The starting design is a 78-residue minibinder against a type II toxin-antitoxin system HicB family antitoxin from a Deltaproteobacteria bacterium.

Target: MRQFLYPAILTLDEKDGGYVVTFPDIPEAITQGDTVEEALSEASDCLAEAIANRIVLGLPIPEASGRVREAYMIPLPGLMAAKAALYLAIQKTEITKAELAKKLECDEKKIDLLLDPSHVSDLTEIESALAVLKQRLVVGFQEAA

Starting design: QRYVFLLFKKDGKKYLRAKDKKGERYQTELPSPANIEYVPEKVKILEAKPNELIVVLYAYDKEKGPDDIIPVKATLHR

Backbone model:
């Protein structure tokens, strides 16, 4: 089971104040906040933007590292996580978008929209696409930091 | 104003993108000499205007090693 929960390192900016946020697994993603709470909120948005960009560019989405000392575990926002799951499920199989669209009895443009990080998709449509690929979403929740 | 930054590659070229809280995106291609490597370090905002964002980020020359960090100024456009 793959989880979209990535370690983020918050580094105190001694000179300018606040915290710089970096992700060991997602080196392109950088942000900051004045407080730990703000930095963690920015980290979530930053992770989503980075994963969205990887999907658009057809790039690999790395598995999250396991336990990282003093890291905050940042969940990918829910709809982006669902789109990332569909993206990975399609990459794992030999199915084309045309074949998936045929199985879902929709046109290929619908598959493009489900994968489009900037499109607000219906979660049940993403779940239906995943089911054709023998995958399902498992949803967890936890106390916020 | 807070921003999230991406330092990414596309078609052999390197880019810096920023997104603000409203979802507006600013971007520019970075200088991409083969020996220059950009690092995941703080991106410092020098000036924020409605249509452009002037920042400093950091890089090193691979031939000199990662201990010789240089600042790079970039102007991102909406």
């Amino acid at each position: 089971m793959r989880q979209f929960l990535y370690p983020a390192i918050l580094t105190l900016d001694e000179k300018d104040g606040g915290y710089v946020v970096t992700f060991p697994d997602i080196p392109e993603a950088i942000t900051q906040g004045d407080t730990v709470e703000e930095a963690l909120s920015e980290a979530s948005d930053c992770l989503a933007e980075a994963i969205a960009n990887r999907i658009v560019l057809g790039l690999p989405i790395p598995e999250a590292s396991g336990r990282v000392r003093e890291a905050y575990m940042i969940p990918l926002p829910g709809l982006m996580a669902a789109k990332a799951a569909l993206y990975l499920a399609i990459q794992k199989t030999e199915i084309t978008k045309a074949e998936l669209a045929k199985k879902l009895e929709c046109d290929e443009k619908k598959i493009d929209l489900l994968l489009d990080p900037s499109h607000v998709s219906d979660l049940t449509e993403i779940e239906s696409a995943l089911a054709v690929l023998k995958q399902r979403l498992v949803v967890g929740f936890q106390e916020a930091a | 104003q807070r921003y999230v930054f991406l330092l990414f590659k596309k078609d052999g070229k390197k880019y810096l993108r920023a997104k603000d809280k409203k979802g507006e995106r600013y971007q520019t291609e970075l200088p991409s000499p083969a020996n220059i490597e950009y690092v995941p370090e703080k991106v410092k905002i020098l000036e924020a205007k409605p249509n452009e964002l002037i920042v400093v980020l950091y890089a090193y020359d691979k031939e000199k090693g990662p201990d010789d960090i240089i600042p790079v100024k970039a102007t991102l456009h909406r």

All structures and outcomes here are computed, with nothing measured in a lab. Residues belong to the binder unless labelled as the target's.

The binder's first strand pairs with the target through backbone hydrogen bonds from F5 and L7 to target I30 and E28. V4, L6 and F8 rest against helical target residues, while R17, K19, K21 and R25 form salt bridges with an acidic patch made of target E42, D45 and E49. This design is the first lead.

## Variant 1

Loop residue Y3 hydrogen-bonds through its backbone to target T31. Is predicted binding increased, decreased or unchanged by Y3W?

Result: Decreased. The backbone bond survives, but V4 loses target T31 and K21 loses its bridge to target E42. The larger ring may shift the fit indirectly.

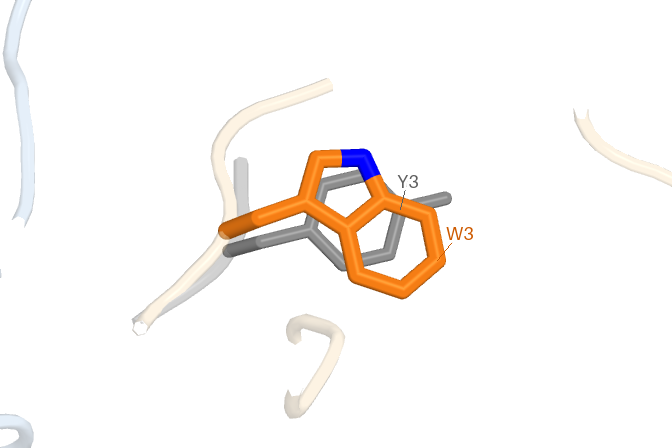
Y3W is shown with the old side chain gray and the new one orange; target residues, blue in other close-ups, are too distant to appear. Only one of the repeated predictions is pictured each time, with dashes for its possible hydrogen bonds; only those that persist from model to model count as bonds in the text.

## Variant 2

V4, in the first strand, nestles among target T31, D45, C46 and E49. What is the expected binding outcome of V4A?

Result: Probably diminished binding. Alanine reaches only target C46, so the two missing methyl groups likely leave the site underfilled.

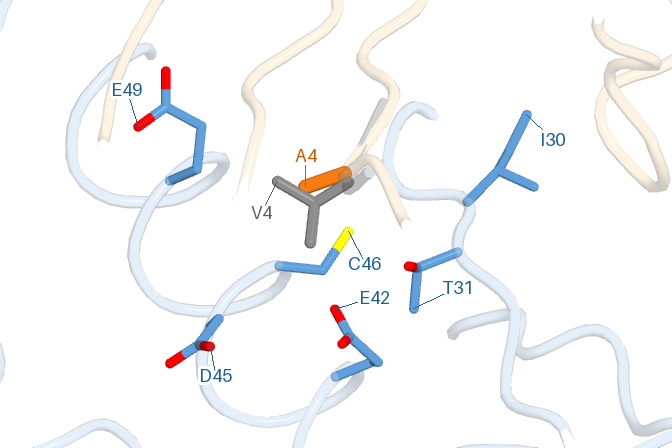
V4A is shown with target I30, T31, E42, D45, C46 and E49.

## Variant 3

L6 sits among target E28, A29, E49, A50 and N53. R17, in the second strand, bridges to target E49 and hydrogen-bonds to target N53. Would L6P+R17D be a gain or a loss for predicted binding?

Result: A large loss, with no reliable bound arrangement. Proline may disrupt strand pairing and aspartate may repel target E49, but their effects cannot be separated.

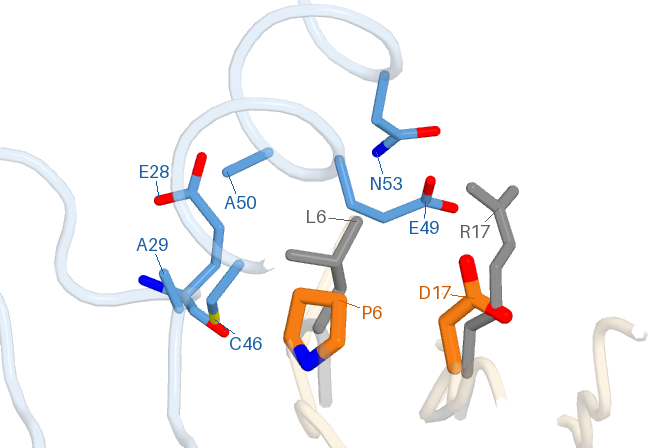
L6P+R17D is overlaid on the lead's pose near target E28, A29, E49, A50 and N53.

## Variant 4

Loop residue K21 pairs with target E42 and D45, while E41, also in a loop, grazes target I30. Is predicted binding increased, decreased or unchanged by K21L+E41Q?

Result: Decreased. L21 only brushes target E42, Q41 lightly meets target V20 and I30, and V4 loses target E49. The missing salt bridges are a plausible cause, though neither substitution is tested alone.

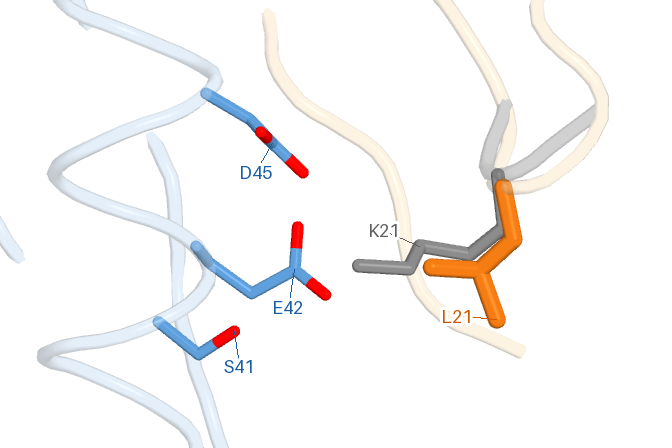
K21L is shown with target S41, E42 and D45.

## Variant 5

K10, in the first strand, touches target L57. K19, in the second, lies against target E49 and pairs with its charge. What is the expected binding outcome of K10S+K19E?

Result: Probably greatly diminished binding. S10 still touches target L57, whereas E19 puts a negative charge beside target E49. Repulsion is the likelier explanation, although K10S may contribute.

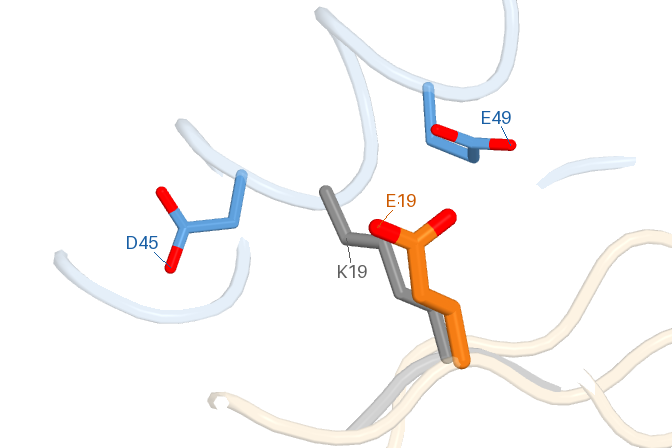
K19E is shown with target D45 and E49.

## Variant 6

R17 links to target E49 by charge and target N53 by a hydrogen bond. Would R17Y be a gain or a loss for predicted binding?

Result: Neither one, and the current lead stays. Tyrosine lies against target E49 and hydrogen-bonds to it. This may offset losing arginine's interactions, R25's bridge to target E49 and L6's contact with target E28.

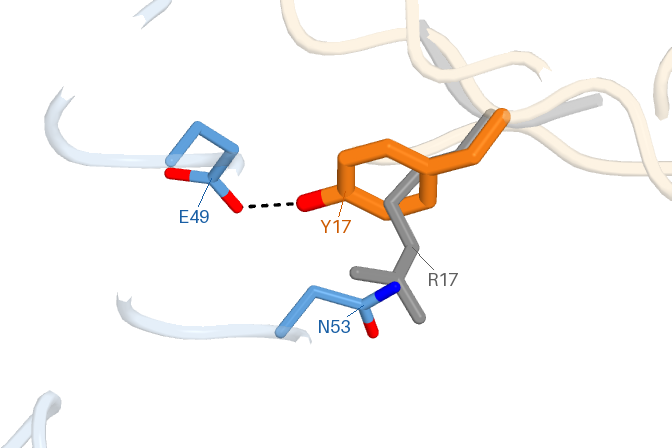
R17Y is shown with target E49 and N53.

## Variant 7

L6 fills the space by target A29 and A50, and K19 bridges to target E49. Is predicted binding increased, decreased or unchanged by L6E+K19M?

Result: Sharply decreased, and the binder cannot be placed with confidence. Burying glutamate near acidic residues and removing a positive charge could both be costly.

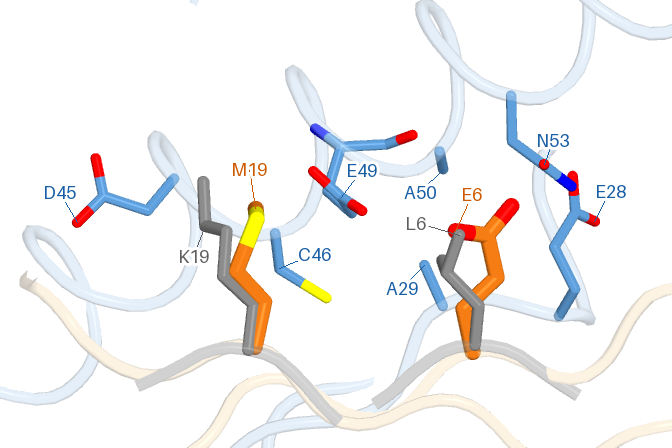
L6E+K19M is overlaid on the lead's pose near target E28, A29, D45, E49 and A50.

## Variant 8

L6 contacts target A29 and A50, flanked by target E28, E49 and N53. What is the expected binding outcome of L6F?

Result: Probably greatly diminished binding. No dependable pose emerges, so new contacts are unknown. Phenylalanine is also hydrophobic, which suggests that its bulk or flat shape fits poorly here.

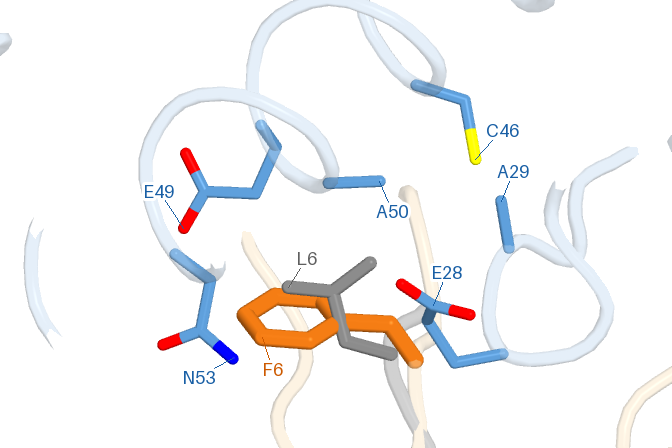
L6F is overlaid on the lead's pose near target E28, A29, E49, A50 and N53.

## Variant 9

L16, in the second strand, has no consistent contact with the target. Would L16F be a gain or a loss for predicted binding?

Result: A gain, and this variant becomes the current lead. F16 also stays off the target. F5 picks up target Q32, P40 meets target T22, R2 trades target G33 and D34 for a bridge to target E42, and V4 loses target E49. Altered packing within the binder may be responsible.

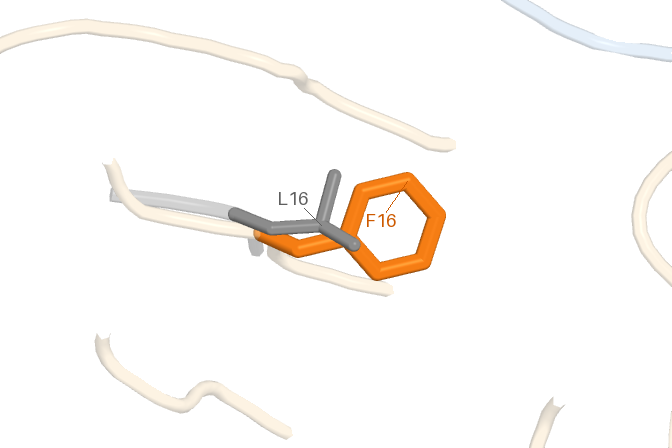
L16F is shown with no target residue close enough to draw.

## Variant 10

A48, in the fifth strand, makes no lasting target contact. Against the current lead, now carrying L16F, is predicted binding increased, decreased or unchanged by A48E?

Result: Essentially unchanged, so it is not kept. Glutamate finds no target partner either, which probably makes its charge tolerable.

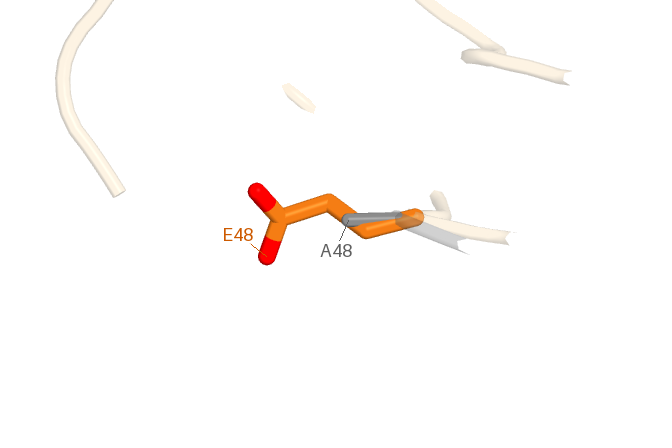
A48E is shown with no target residue in range.

## Variant 11

K44, also in the fifth strand, lacks a steady target partner. What is the expected binding outcome of K44Y?

Result: Probably unchanged binding, and the current lead stays. Tyrosine touches and hydrogen-bonds to target D16, and K42 gains a bridge to target D13, while F5 loses target Q32. Added contacts need not bring a net benefit.

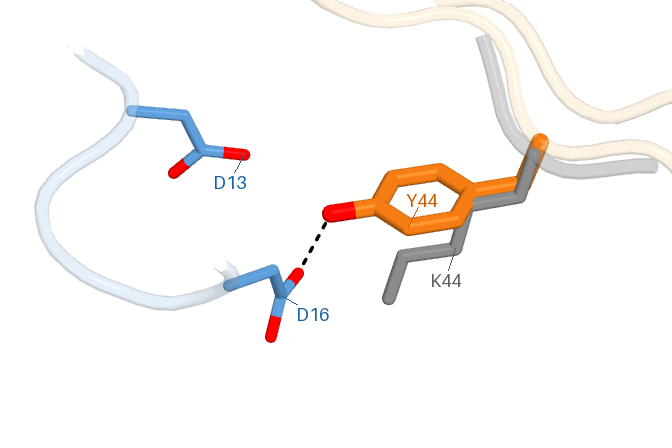
K44Y is shown with target D13 and D16.

## Variant 12

F5 pairs backbones with target I30 and leans on target I30 and Q32; K44 has no stable contact. Would F5Y+K44V be a gain or a loss for predicted binding?

Result: Neither one, and the pair is not kept. Y5 loses target Q32 but holds target I30, V44 stays unengaged, and R2 shifts partners. Preserved strand pairing may explain the tolerance.

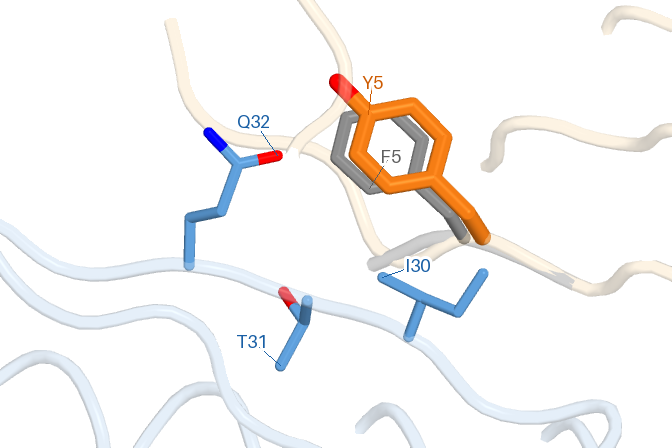
F5Y is shown with target I30, T31 and Q32.

## Variant 13

V4 now touches target T31, E42, D45 and C46. Loop residue K42 meets target D13 and V20 and hydrogen-bonds to the backbone of target G17. Is predicted binding increased, decreased or unchanged by V4A+K42E?

Result: Sharply decreased. A4 again retains only target C46, and the new glutamate sits near target D13 and D16. The drop exceeds that of V4A alone on the earlier lead, suggesting that repulsion adds to lost packing.

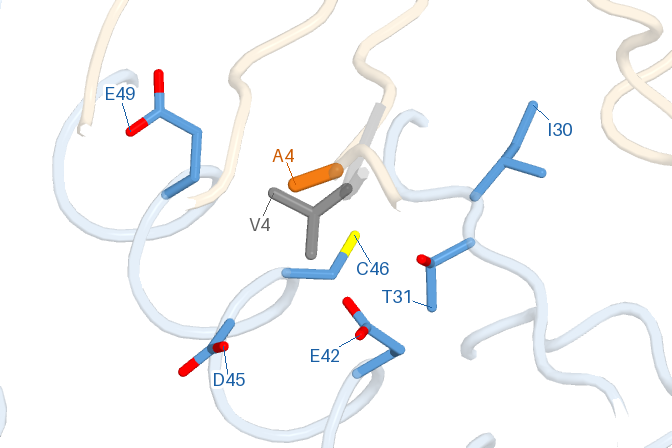
V4A is shown among target I30, T31, E42, D45, C46 and E49.

## Variant 14

Y3 bonds through its backbone to target T31, and F8 covers target N53 and L57. What is the expected binding outcome of Y3H+F8D?

Result: Probably greatly diminished binding. H3 keeps the backbone bond. D8 hydrogen-bonds to target N53 but leaves target L57, and R17 loses both its partners. Lost hydrophobic cover is a plausible cause, though Y3W shows that position 3 can matter too.

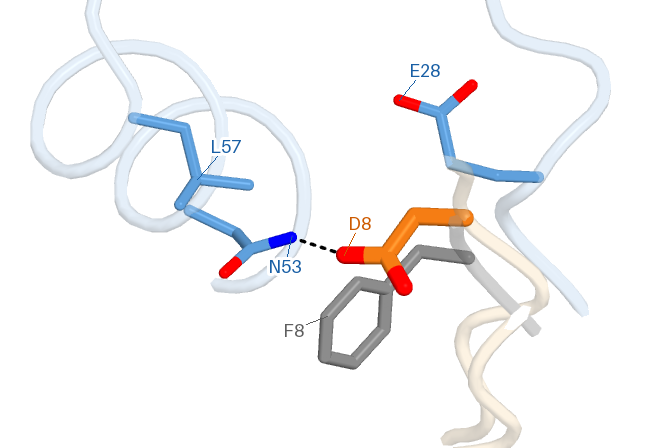
F8D is shown with target E28, N53 and L57.

## Variant 15

K19 forms a salt bridge with target E49. Would K19W be a gain or a loss for predicted binding?

Result: A large loss. Tryptophan touches target E49 but cannot balance its charge. L6 and R17 lose their interactions with that residue, and F8 loses target N53. Every variant removing K19 fares badly, suggesting that its charge matters; here bulk may add to the cost.

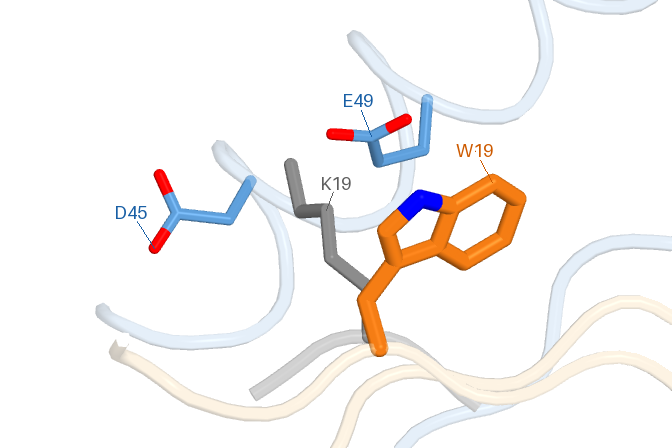
K19W is shown with target D45 and E49.

## Variant 16

Neither V39, in a loop, nor P71, in the seventh strand, steadily touches the target. Is predicted binding increased, decreased or unchanged by V39I+P71K?

Result: Increased, and both substitutions join the current lead. Neither new residue engages the target. R2 gains target Q32 and G33 while releasing target E42, and F5 and P40 lose target Q32 and T22, respectively. These contacts do not clearly explain the gain, and neither substitution can be credited alone.

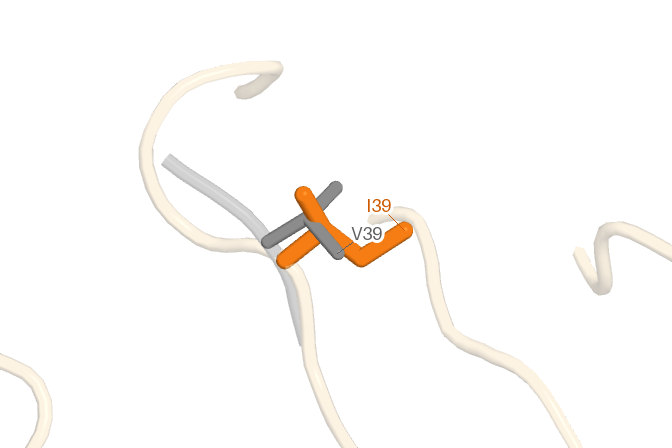
V39I is shown with no target residue near enough to include.

## What the predictions favor

The best design overall is L16F+V39I+P71K, which ranks above the start and has a confidently predicted interface.

Final design: QRYVFLLFKKDGKKYFRAKDKKGERYQTELPSPANIEYIPEKVKILEAKPNELIVVLYAYDKEKGPDDIIKVKATLHR

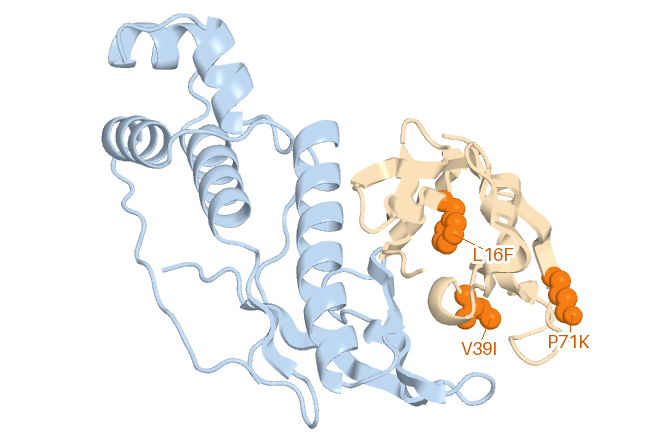
The final complex shows the target in pale blue and the binder in pale orange, with L16F, V39I and P71K as orange spheres.

The predictions favor a binder whose backbone at positions 3, 5 and 7 bonds to target T31, I30 and E28. Along this stretch they prefer tyrosine at 3, valine over alanine at 4, leucine at 6 and probably a hydrophobic ring at 8. Position 5 appears to accept phenylalanine or tyrosine.

Around the strand, they favor positive charge facing target E42, D45 and E49, most clearly lysine at 19 and probably at 21, while 17 tolerates tyrosine. They argue against bulky rings at 6 and 19 and, from paired substitutions only, against proline at 6 or acidic side chains at 6, 8, 17, 19 and 42. Both predicted gains come from keeping the interface residues and changing positions with no steady target contact.